The target was a DUF4326 domain-containing protein from Phaeodactylibacter sp., and the sequence used may represent one domain of it.

Target sequence: MPKRIHRKTRYTKLPEGAVLVTRGSRWGNPFRLVEHGGEYTREESIRLYREYIIKKIREEPERYDLSLLRGKDLACSCKLEELCHGDVLLELANGPAFA

The site combined a helical face, carrying E44, R47, L48, E51, Y52 and K55, with the loop residues P30, F31, V34, E39, Y40 and T41. The binder was an antibody Fv.

Starting design: VH: DVKLVESGGGLVKPGGSLKLSCAASGFNVQSSRMSWVRQTPEKRLEWVAIILPPIDMTYYSDSVKGRFTISRDNAKNTLYLQMSSLKSEDTAMYYCTRRRRIGTKGKSFDYWGQGTSVTVSS VL: DIQMTQSPASLSASVGETVTITCRASGNDLERQAWYQQKQGKSPQLLVYNYKSLADGVPSRFSGSGSGTQYSLKINSLQPEDFGSYYCQHSDYYATTFGGGTKLEIK

Structure prediction before any mutation:
């Protein structure tokens, strides 16, 4: 069962096969939170990310290929108890539409 | 202090084009939610378009989708609305706005310019 | 998309009266509801946000309320500067919908 992994620091060693979806990757969430100097609440950020990433997948399917994420644990800097864009990616990559 | 100044309105025939500008000062357009709102001769307020930071993600009302393009020039701190295939129902006062941010504690004010008038008539 | 039905379209009242303007939304999201005031020849100005919170500098004679899909703006003891137009608004993270407006005129 693919899951989200909390990467505490950028030096944290990831399990084999895990994929980084942090801000520096193609999968990063551009909608920064207010507590990090951005314009968005967490709810806003995640809802906008869903629309954004679906559009990116549609427009640039070779760059934003969900098969690269399917079945793989996704590493981000968010705590596991918090909602995060990684949860959106898990849903999209492992949902019935991409079987 | 925040200031928004619209320009570029005028009289245009149906099917024509105009480009509206909004010069901003007191804040960075690049990091703000910027939008256009118009007011019809019947005094109805209609949202037109929004551009979201940081990646210029854009949304349009159904009435203008495919005909209007919102954009910005961050070096000039200026917001634009390119209008094409204009119709008589696009006649309105066009306002540039900085959309109020929803915060947990503080208040963010909407900022509106004075507007620029667009008339689409034969 | 959220539809906003505002009533009344026009309202005549005297200085000192209390008036209520209502707005019904097709969806229920109280925290995204706002009210704007527009005086003759001016741009709209924010009056109430999050359905009940007054913007800075707005007199306490104004109050907003809401329940479910229905929102109200109440103006107690009308003053001469309160006459003008009022608009309810709902905003999503990106889209915005306004009510049809209420013109408040002196009787």
């Amino acid at each position: 069962m693919p899951k989200r992994i909390h990467r505490k620091t950028r030096y944290t060693k990831l399990p084999e096969g895990a994929v980084l979806v942090t801000r520096g990757s193609r999968w990063g969430n551009p909608f920064r939170l207010v507590e990090h100097g951005g314009e968005y609440t967490r709810e806003e950020s995640i809802r906008l990310y869903r629309e954004y990433i679906i559009k990116k997948i549609r427009e640039e399917p070779e760059r934003y290929d969900l098969s690269l994420l399917r079945g793989k644990d996704l590493a981000c800097s968010c705590k596991l108890e918090e909602l995060c864009h990684g949860d959106v990616l898990l849903e999209l990559a492992n949902g019935p539409a991409f079987a | 202090d925040v200031k928004l100044v619209e320009s570029g309105g005028g009289l245009v025939k149906p099917g024509g084009s105009l480009k509206l500008s909004c010069a901003a000062s007191g804040f960075n357009v690049q990091s703000s939610r910027m939008s256009w709102v118009r007011q019809t001769p019947e005094k109805r307020l209609e949202w037109v378009a929004i551009i979201l930071p940081p990646i210029d993600m854009t949304y349009y009302s159904d009435s203008v989708k495919g005909r209007f393009t919102i954009s910005r020039d961050n070096a000039k701190n200026t917001l634009y609305l390119q209008m094409s295939s204009l119709k008589s129902e696009d006649t309105a006062m066009y306002y540039c706005t900085r959309r109020r941010r929803i915060g947990t504690k503080g208040k963010s004010f909407d900022y509106w310019g004075q507007g620029t008038s667009v008339t689409v008539s034969s | 998309d959220i539809q906003m039905t505002q009533s009344p379209a026009s309202l005549s009242a005297s200085v000192g009266e209390t008036v209520t303007i209502t707005c019904r939304a097709s969806g229920n999201d109280l925290e995204r509801q706002a009210w704007y005031q527009q005086k003759q020849g001016k741009s709209p100005q924010l009056l109430v946000y999050n359905y009940k919170s007054l913007a800075d500098g707005v007199p306490s004679r104004f109050s907003g309320s809401g329940s479910g899909t229905q929102y109200s703006l109440k103006i107690n003891s009308l003053q001469p500067e309160d006459f003008g137009s009022y608009y309810c608004q709902h905003s999503d993270y990106y889209a915005t919908t306004f009510g049809g407006g209420t013109k408040l005129e002196i009787k």

Binder residues carry H: for the heavy chain or L: for the light chain, and target residues have no prefix. Numbering is sequential along each chain and follows no antibody scheme. All structures were modeled, and every statement about binding is a prediction drawn from them, not a measurement.

In the starting model, CDR-H2 supplied much of the nonpolar contact. H:L52 lay against L48, H:P54 against P30, H:I55 against P30 and Y52, and H:M57 across F31, E51 and Y52. The H:P53 backbone hydrogen-bonded to Y40, and H:Y59 to E51. H:R33 in CDR-H1 formed a salt bridge with E44, as did H:R101 in CDR-H3 with E39, while L:Y93 and L:Y94 in CDR-L3 met the helical face. A script chose the substitutions, and each step was compared with the working design, meaning the best one up to that point.

Step 1 combined H:P53Y, H:Y59F and L:Y93R, and predicted binding was reduced. The variant could not be placed reliably, so its contacts were unknown. Phenylalanine lacks the hydroxyl with which H:Y59 could bond to E51, and the new arginine would have put a positive charge near R47. Either could have contributed, as could the loss of proline's constraint on CDR-H2.

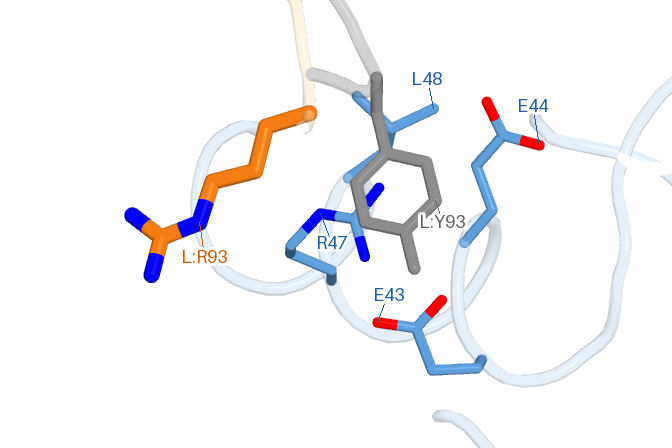
L:Y93R beside E43, E44, R47 and L48, with the old side chain in gray, the new one in orange and target residues in blue. These views use one predicted model apiece and draw its polar contacts as dashes; the text counts only contacts that most of the models share.

Step 2 tested H:I102T, which was predicted to be neutral and was not kept. This CDR-H3 isoleucine had only grazed T41 and E44, and threonine made no lasting contact, so there was apparently little to lose.

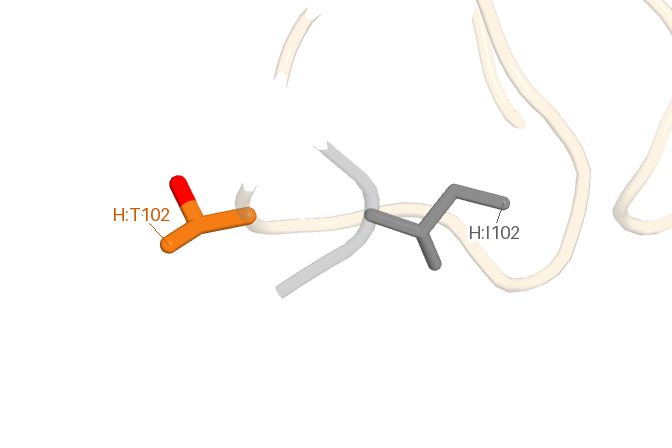
H:I102T, with the old binder laid onto the new pose and no target residue near enough to draw.

In step 3, H:I55R, H:Y59H and H:R101H were strongly disfavored by the calculation. No dependable pose emerged. The substitutions put a long, charged side chain where isoleucine had met P30 and Y52, shortened a hydrogen-bond partner of E51, and replaced the arginine paired with E39 by a mostly neutral residue. Their separate costs could not be assigned.

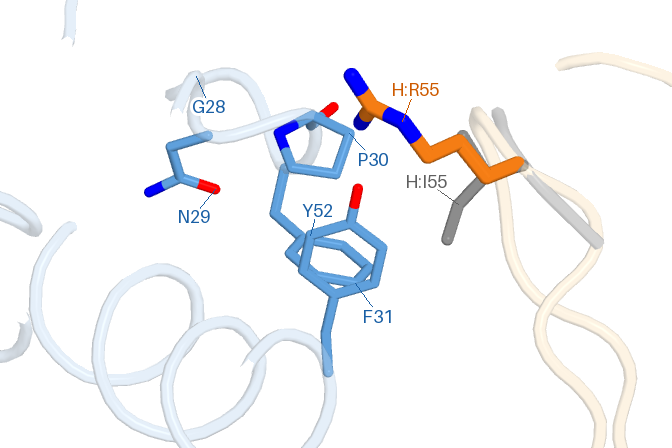
H:I55R near P30, F31 and Y52, with the variant laid onto the earlier design's pose.

With H:L52W, L:D92E and L:Y93H in step 4, predicted affinity fell sharply. H:L52 and L:Y93 had both rested on L48, whereas L:D92 had no stable partner. Tryptophan may have been too large for the leucine's space, but the modeled complex was too uncertain to show this.

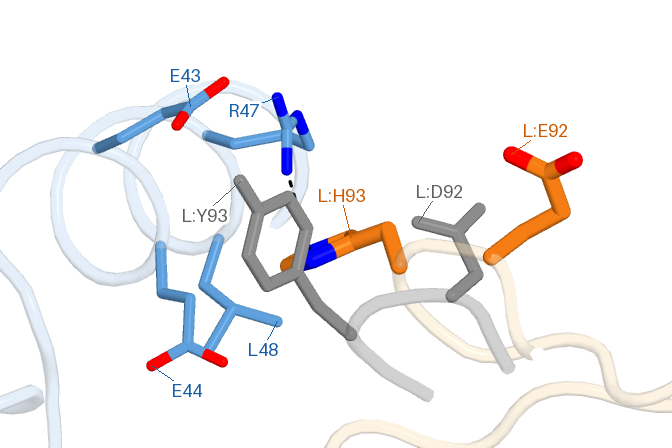
L:Y93H and L:D92E with E43, E44, R47 and L48.

Step 5 paired H:I55T with L:Y93V, and predicted binding was improved, making this the working design. Threonine kept the contacts with P30 and Y52 and added F31. Valine still touched E44 and L48, but gave up the tyrosine's hydrogen bond to E43 and its packing against R47. Meanwhile L:D92 gained a salt bridge with R47, perhaps because removing the ring opened access. Neither substitution was tested alone.

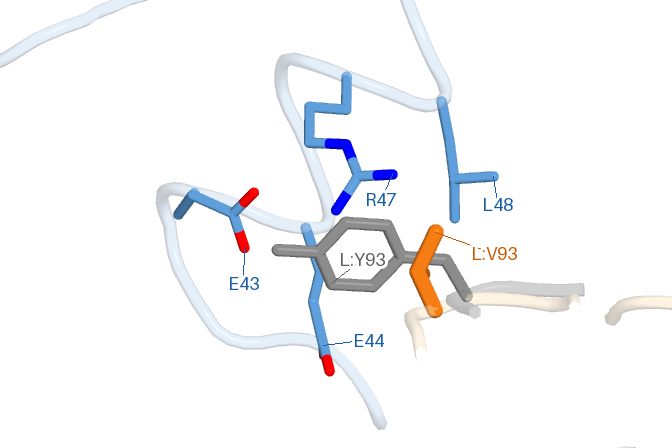
L:Y93V alongside E43, E44, R47 and L48.

Step 6 introduced H:L52F, H:Y59I and L:D92S, a set predicted to be deleterious. Without a trustworthy pose, only the old contacts offered an explanation. Isoleucine could not reproduce the hydrogen bond from H:Y59 to E51, serine could not form a salt bridge with R47, and phenylalanine changed the shape presented to L48.

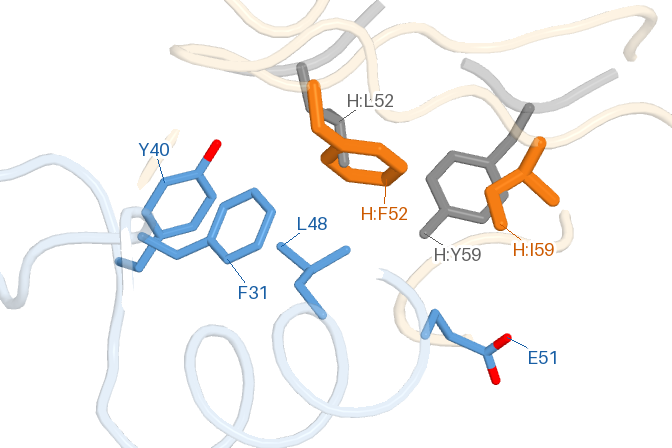
H:L52F and H:Y59I with F31, Y40, L48 and E51.

The step 7 variant, carrying L:D92N and L:Y94F, was predicted to bind more weakly. Asparagine only brushed R47, where aspartate had formed a salt bridge. The other changes looked helpful: phenylalanine packed more closely on E51, H:R101 bonded to the G38 backbone, and L:R32 no longer sat near the like charge of R47. The lost salt bridge was therefore a plausible cause, though the tyrosine hydroxyl went with it.

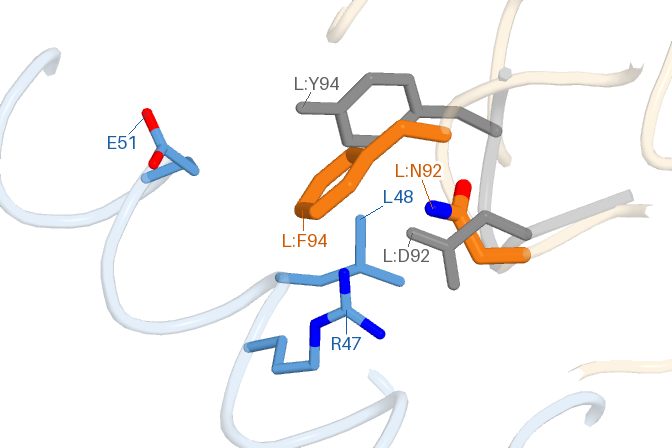
L:Y94F and L:D92N near R47, L48 and E51.

Step 8 made H:T55V, H:G103N and L:Q33I; predicted affinity rose, and all three were carried forward. Valine touched P30, F31 and Y52 just as threonine had, but with a methyl in place of the hydroxyl, which probably suited these rings better. The other two positions, in CDR-H3 and CDR-L1, had no persistent target contact before or after, although they may have acted through loop shape.

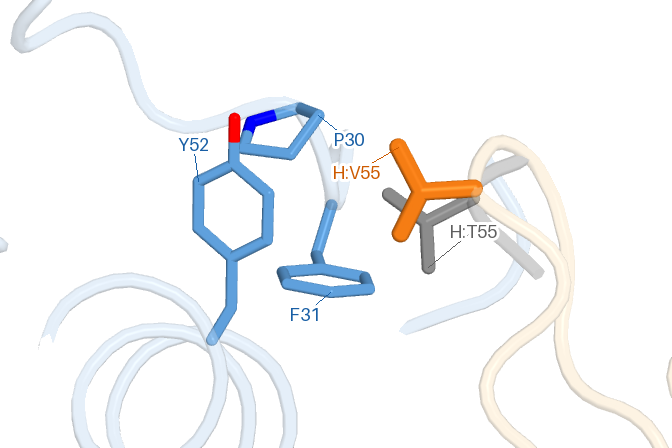
H:T55V beside P30, F31 and Y52.

In step 9, H:R33W and H:V55I greatly reduced predicted binding. Tryptophan lay against Y40, replacing the arginine's hydrogen bond to the E39 backbone and salt bridge with E44. Isoleucine retained valine's partners, P30, F31 and Y52. A bulky indole, or the extra carbon at H:55, may have fitted poorly, but the contacts did not settle which mattered.

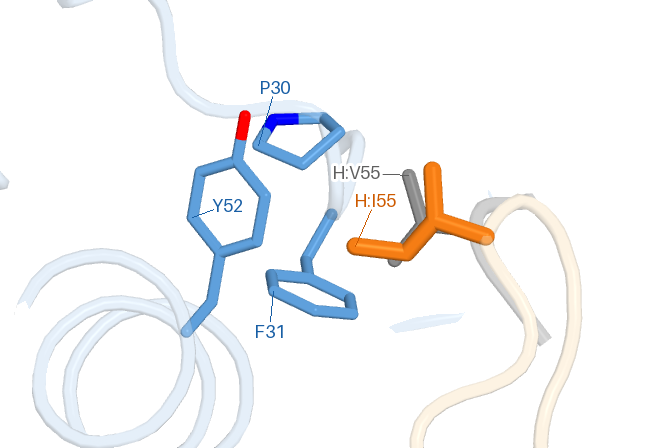
H:V55I with P30, F31 and Y52.

Step 10 brought together H:P53L, H:T104A and L:D92F, which were predicted to be strongly deleterious. Leucine preserved the backbone bond to Y40, and alanine made only glancing contacts. Phenylalanine spread over E43, E44 and R47 at the expense of the R47 salt bridge, and H:M57 lost contact with E51. New contacts from H:R33 to E39 and H:K107 to E44 did not compensate. The missing charge pair and a less constrained CDR-H2 were both possible causes.

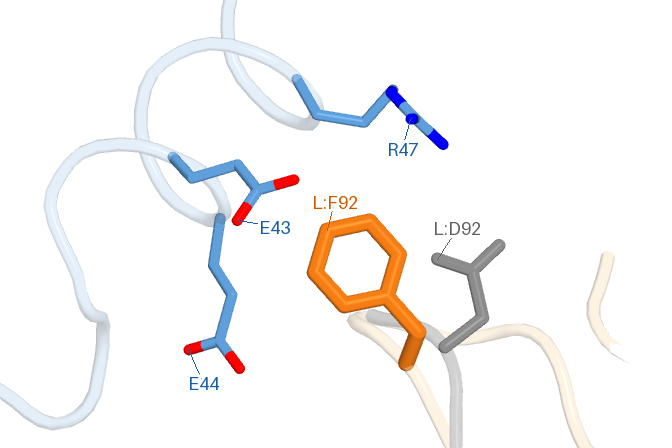
L:D92F next to E43, E44 and R47.

After H:P54G and L:V93P in step 11, predicted affinity dropped steeply. The calculation found no convincing placement for this variant. Glycine removed the ring that had met P30 and F31 and probably loosened CDR-H2, while proline may have distorted CDR-L3 where valine had touched E44 and L48.

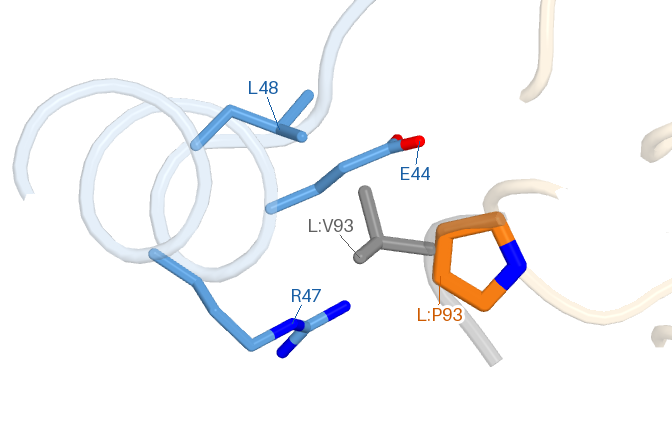
L:V93P with E44, R47 and L48.

Step 12 tested H:M57T alone, and the calculation strongly disfavored it. Methionine had stretched across F31, E51 and Y52, whereas threonine scarcely reached F31. The short, branched side chain seemed unable to cover this surface.

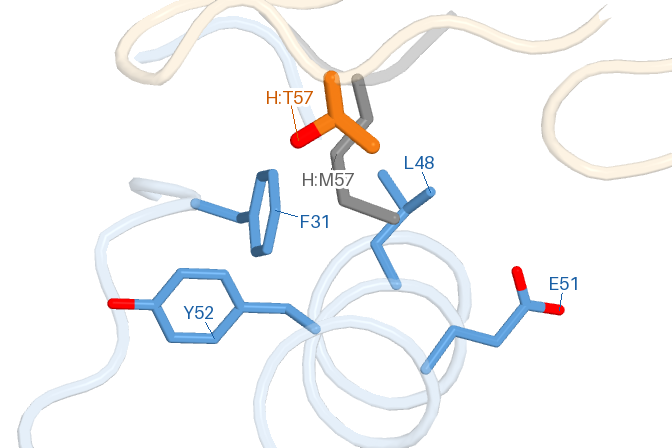
H:M57T among F31, L48, E51 and Y52.

The single substitution in step 13, H:R33H, was predicted to be beneficial and entered the working design. Histidine settled against Y40, giving up the arginine's links to the E39 backbone and E44. At the same time, H:K107 formed a salt bridge with E44 and H:R101 gained contact with V34. Tryptophan had also reached Y40 in step 9, so that contact alone was an unlikely explanation. A compact ring may have met Y40 while leaving CDR-H3 room to approach the acidic residues.

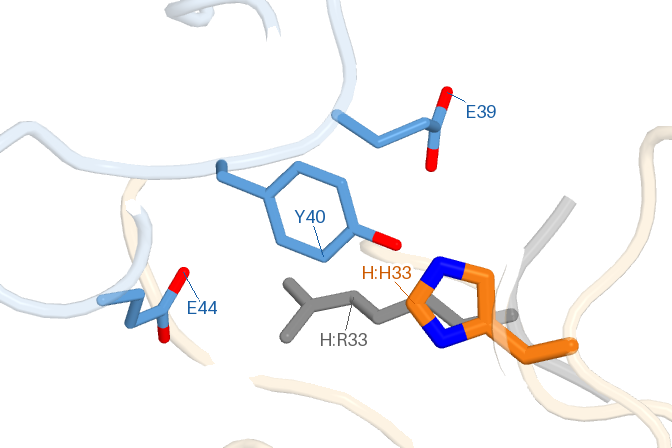
H:R33H beside E39, Y40 and E44.

Step 14 combined H:G106V, H:K107R and L:Y94T; the variant was predicted to bind more tightly and became the working design. Arginine kept the lysine's salt bridge with E44 and added both a salt bridge and a backbone hydrogen bond with E39. H:H33 and H:R101 also gained hydrogen bonds to E39. H:V106 had no regular target partner, and L:T94 only skimmed the helix, losing the bonds that tyrosine had by then been making to R47 and E51. Arginine's broad guanidinium group, able to engage several acceptors at once, was the likeliest source of the gain, but was not isolated.

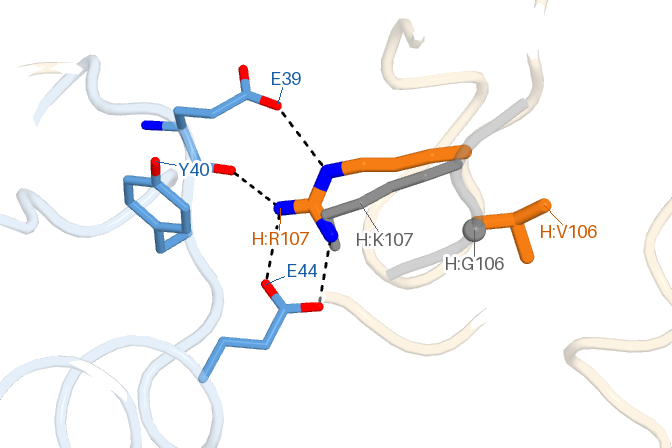
H:K107R and H:G106V with E39, Y40 and E44.

In step 15, H:L52T caused a large fall in predicted affinity. Leucine's packing against L48 disappeared, and threonine made only a faint contact with Y40. Gains elsewhere, from H:M57 to K55, L:R32 to E44 and L:T94 to R47, did not make up for it. This suggested that covering L48 with a nonpolar side chain mattered more than those additions.

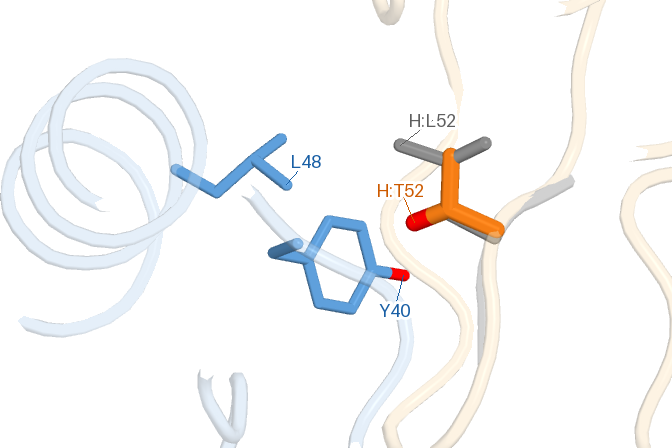
H:L52T near Y40 and L48.

Step 16 paired H:R101D with L:D92G, and predicted binding was much reduced. Arginine had touched V34, bonded to the E39 backbone and paired with E44; aspartate instead put a negative charge close to E39. Glycine abandoned the R47 salt bridge, and among several neighboring shifts H:R107 lost its bridge with E39. Both substitutions undid a match of opposite charges, so they may have shared the cost.

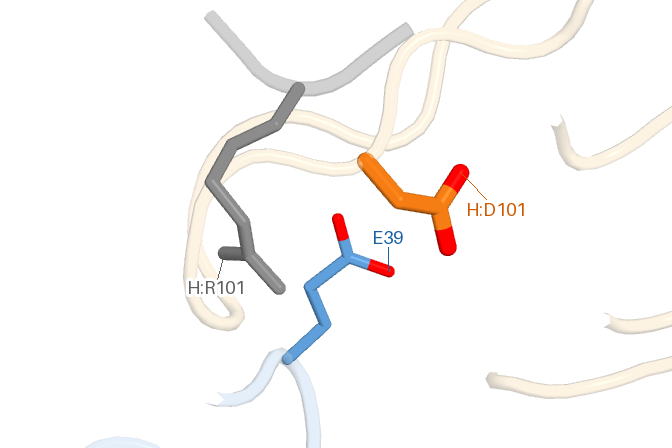
H:R101D beside E39, with the old binder laid onto the new pose.

H:P54A, in step 17, was disfavored by the calculation. Alanine did not maintain proline's contacts with P30 and F31. In addition, H:P53 lost its backbone bond to Y40, H:M57 left F31, and H:H33 moved its hydrogen bond from E39 to Y40. New contacts with K55 and E44 did not offset this. The proline therefore appeared both to pack and to position its neighbors.

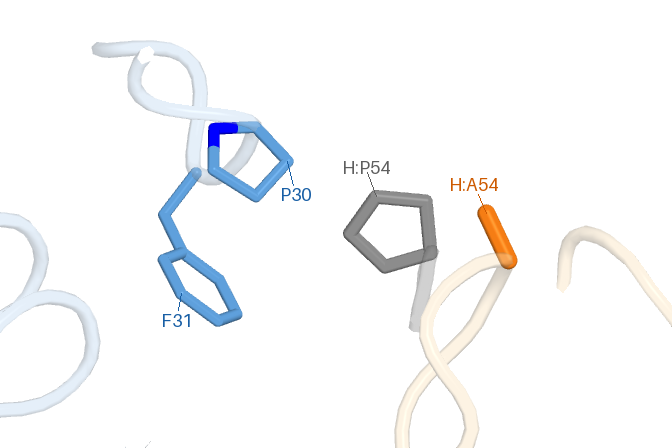
H:P54A with P30 and F31.

Step 18 made H:M57Y, and the variant was predicted to bind far more weakly. Tyrosine still lay against F31 and E51 but missed Y52, and H:R101 lost its salt bridge with E44. Since threonine had also missed Y52, methionine's combination of reach and flexibility probably mattered more than bulk.

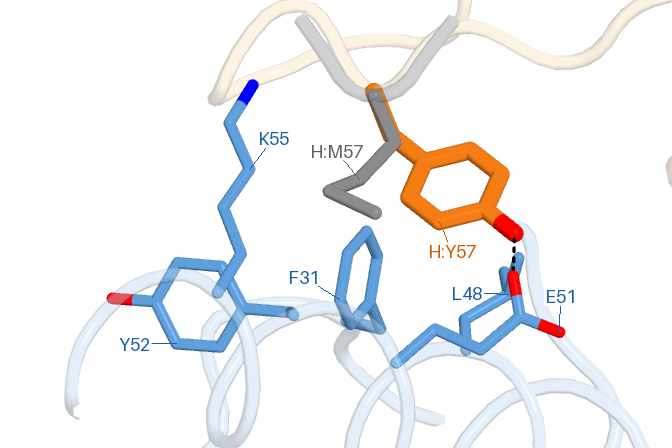
H:M57Y among F31, L48, E51, Y52 and K55.

The best design overall was the one from step 14. It carried H:R33H, H:I55V, H:G103N, H:G106V, H:K107R, L:Q33I, L:Y93V and L:Y94T. Its predicted binding was far better than that of the starting design, and its interface was modeled with confidence.

Final design: VH: DVKLVESGGGLVKPGGSLKLSCAASGFNVQSSHMSWVRQTPEKRLEWVAIILPPVDMTYYSDSVKGRFTISRDNAKNTLYLQMSSLKSEDTAMYYCTRRRRINTKVRSFDYWGQGTSVTVSS VL: DIQMTQSPASLSASVGETVTITCRASGNDLERIAWYQQKQGKSPQLLVYNYKSLADGVPSRFSGSGSGTQYSLKINSLQPEDFGSYYCQHSDVTATTFGGGTKLEIK

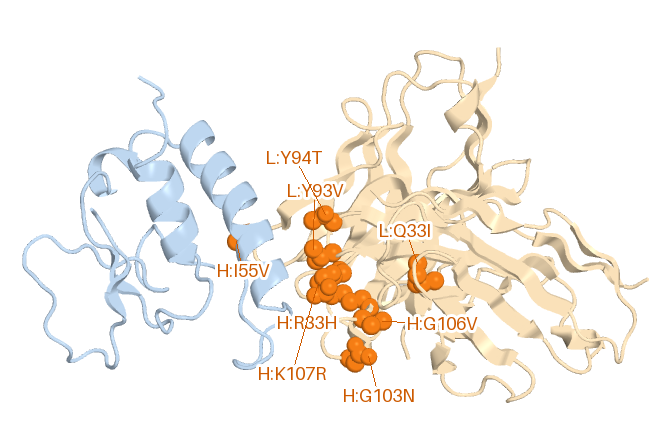
The final complex, with the target in pale blue, the binder in pale orange and side chains that differ from the start as orange spheres.

The predictions favored a closely fitted, largely nonpolar CDR-H2 over P30, F31, L48 and Y52. Single substitutions gave the firmest support to leucine at H:52, proline at H:54 and a long, flexible methionine at H:57. Evidence from combined substitutions pointed to a small nonpolar valine at H:55, and to retaining H:P53 and the H:Y59 hydrogen bond to E51.

Around E39, Y40 and E44, the calculations preferred a compact histidine at H:33, with positive charge supplied by arginines at H:101 and H:107. On the light chain they favored aspartate at L:92 facing R47, beside a small valine at L:93 that finally rested on Y40 and E44. Of these preferences, only the histidine was tested by itself.

The predictions argued against shortening H:L52, removing the H:P54 ring, or replacing H:M57 with a short or aromatic side chain. Less directly, they discouraged aromatic bulk at H:52, tryptophan at H:33, negative charge near E39 and loss of the charge paired with R47. Extra contacts elsewhere did not rescue predicted binding when the central CDR-H2 packing was lost.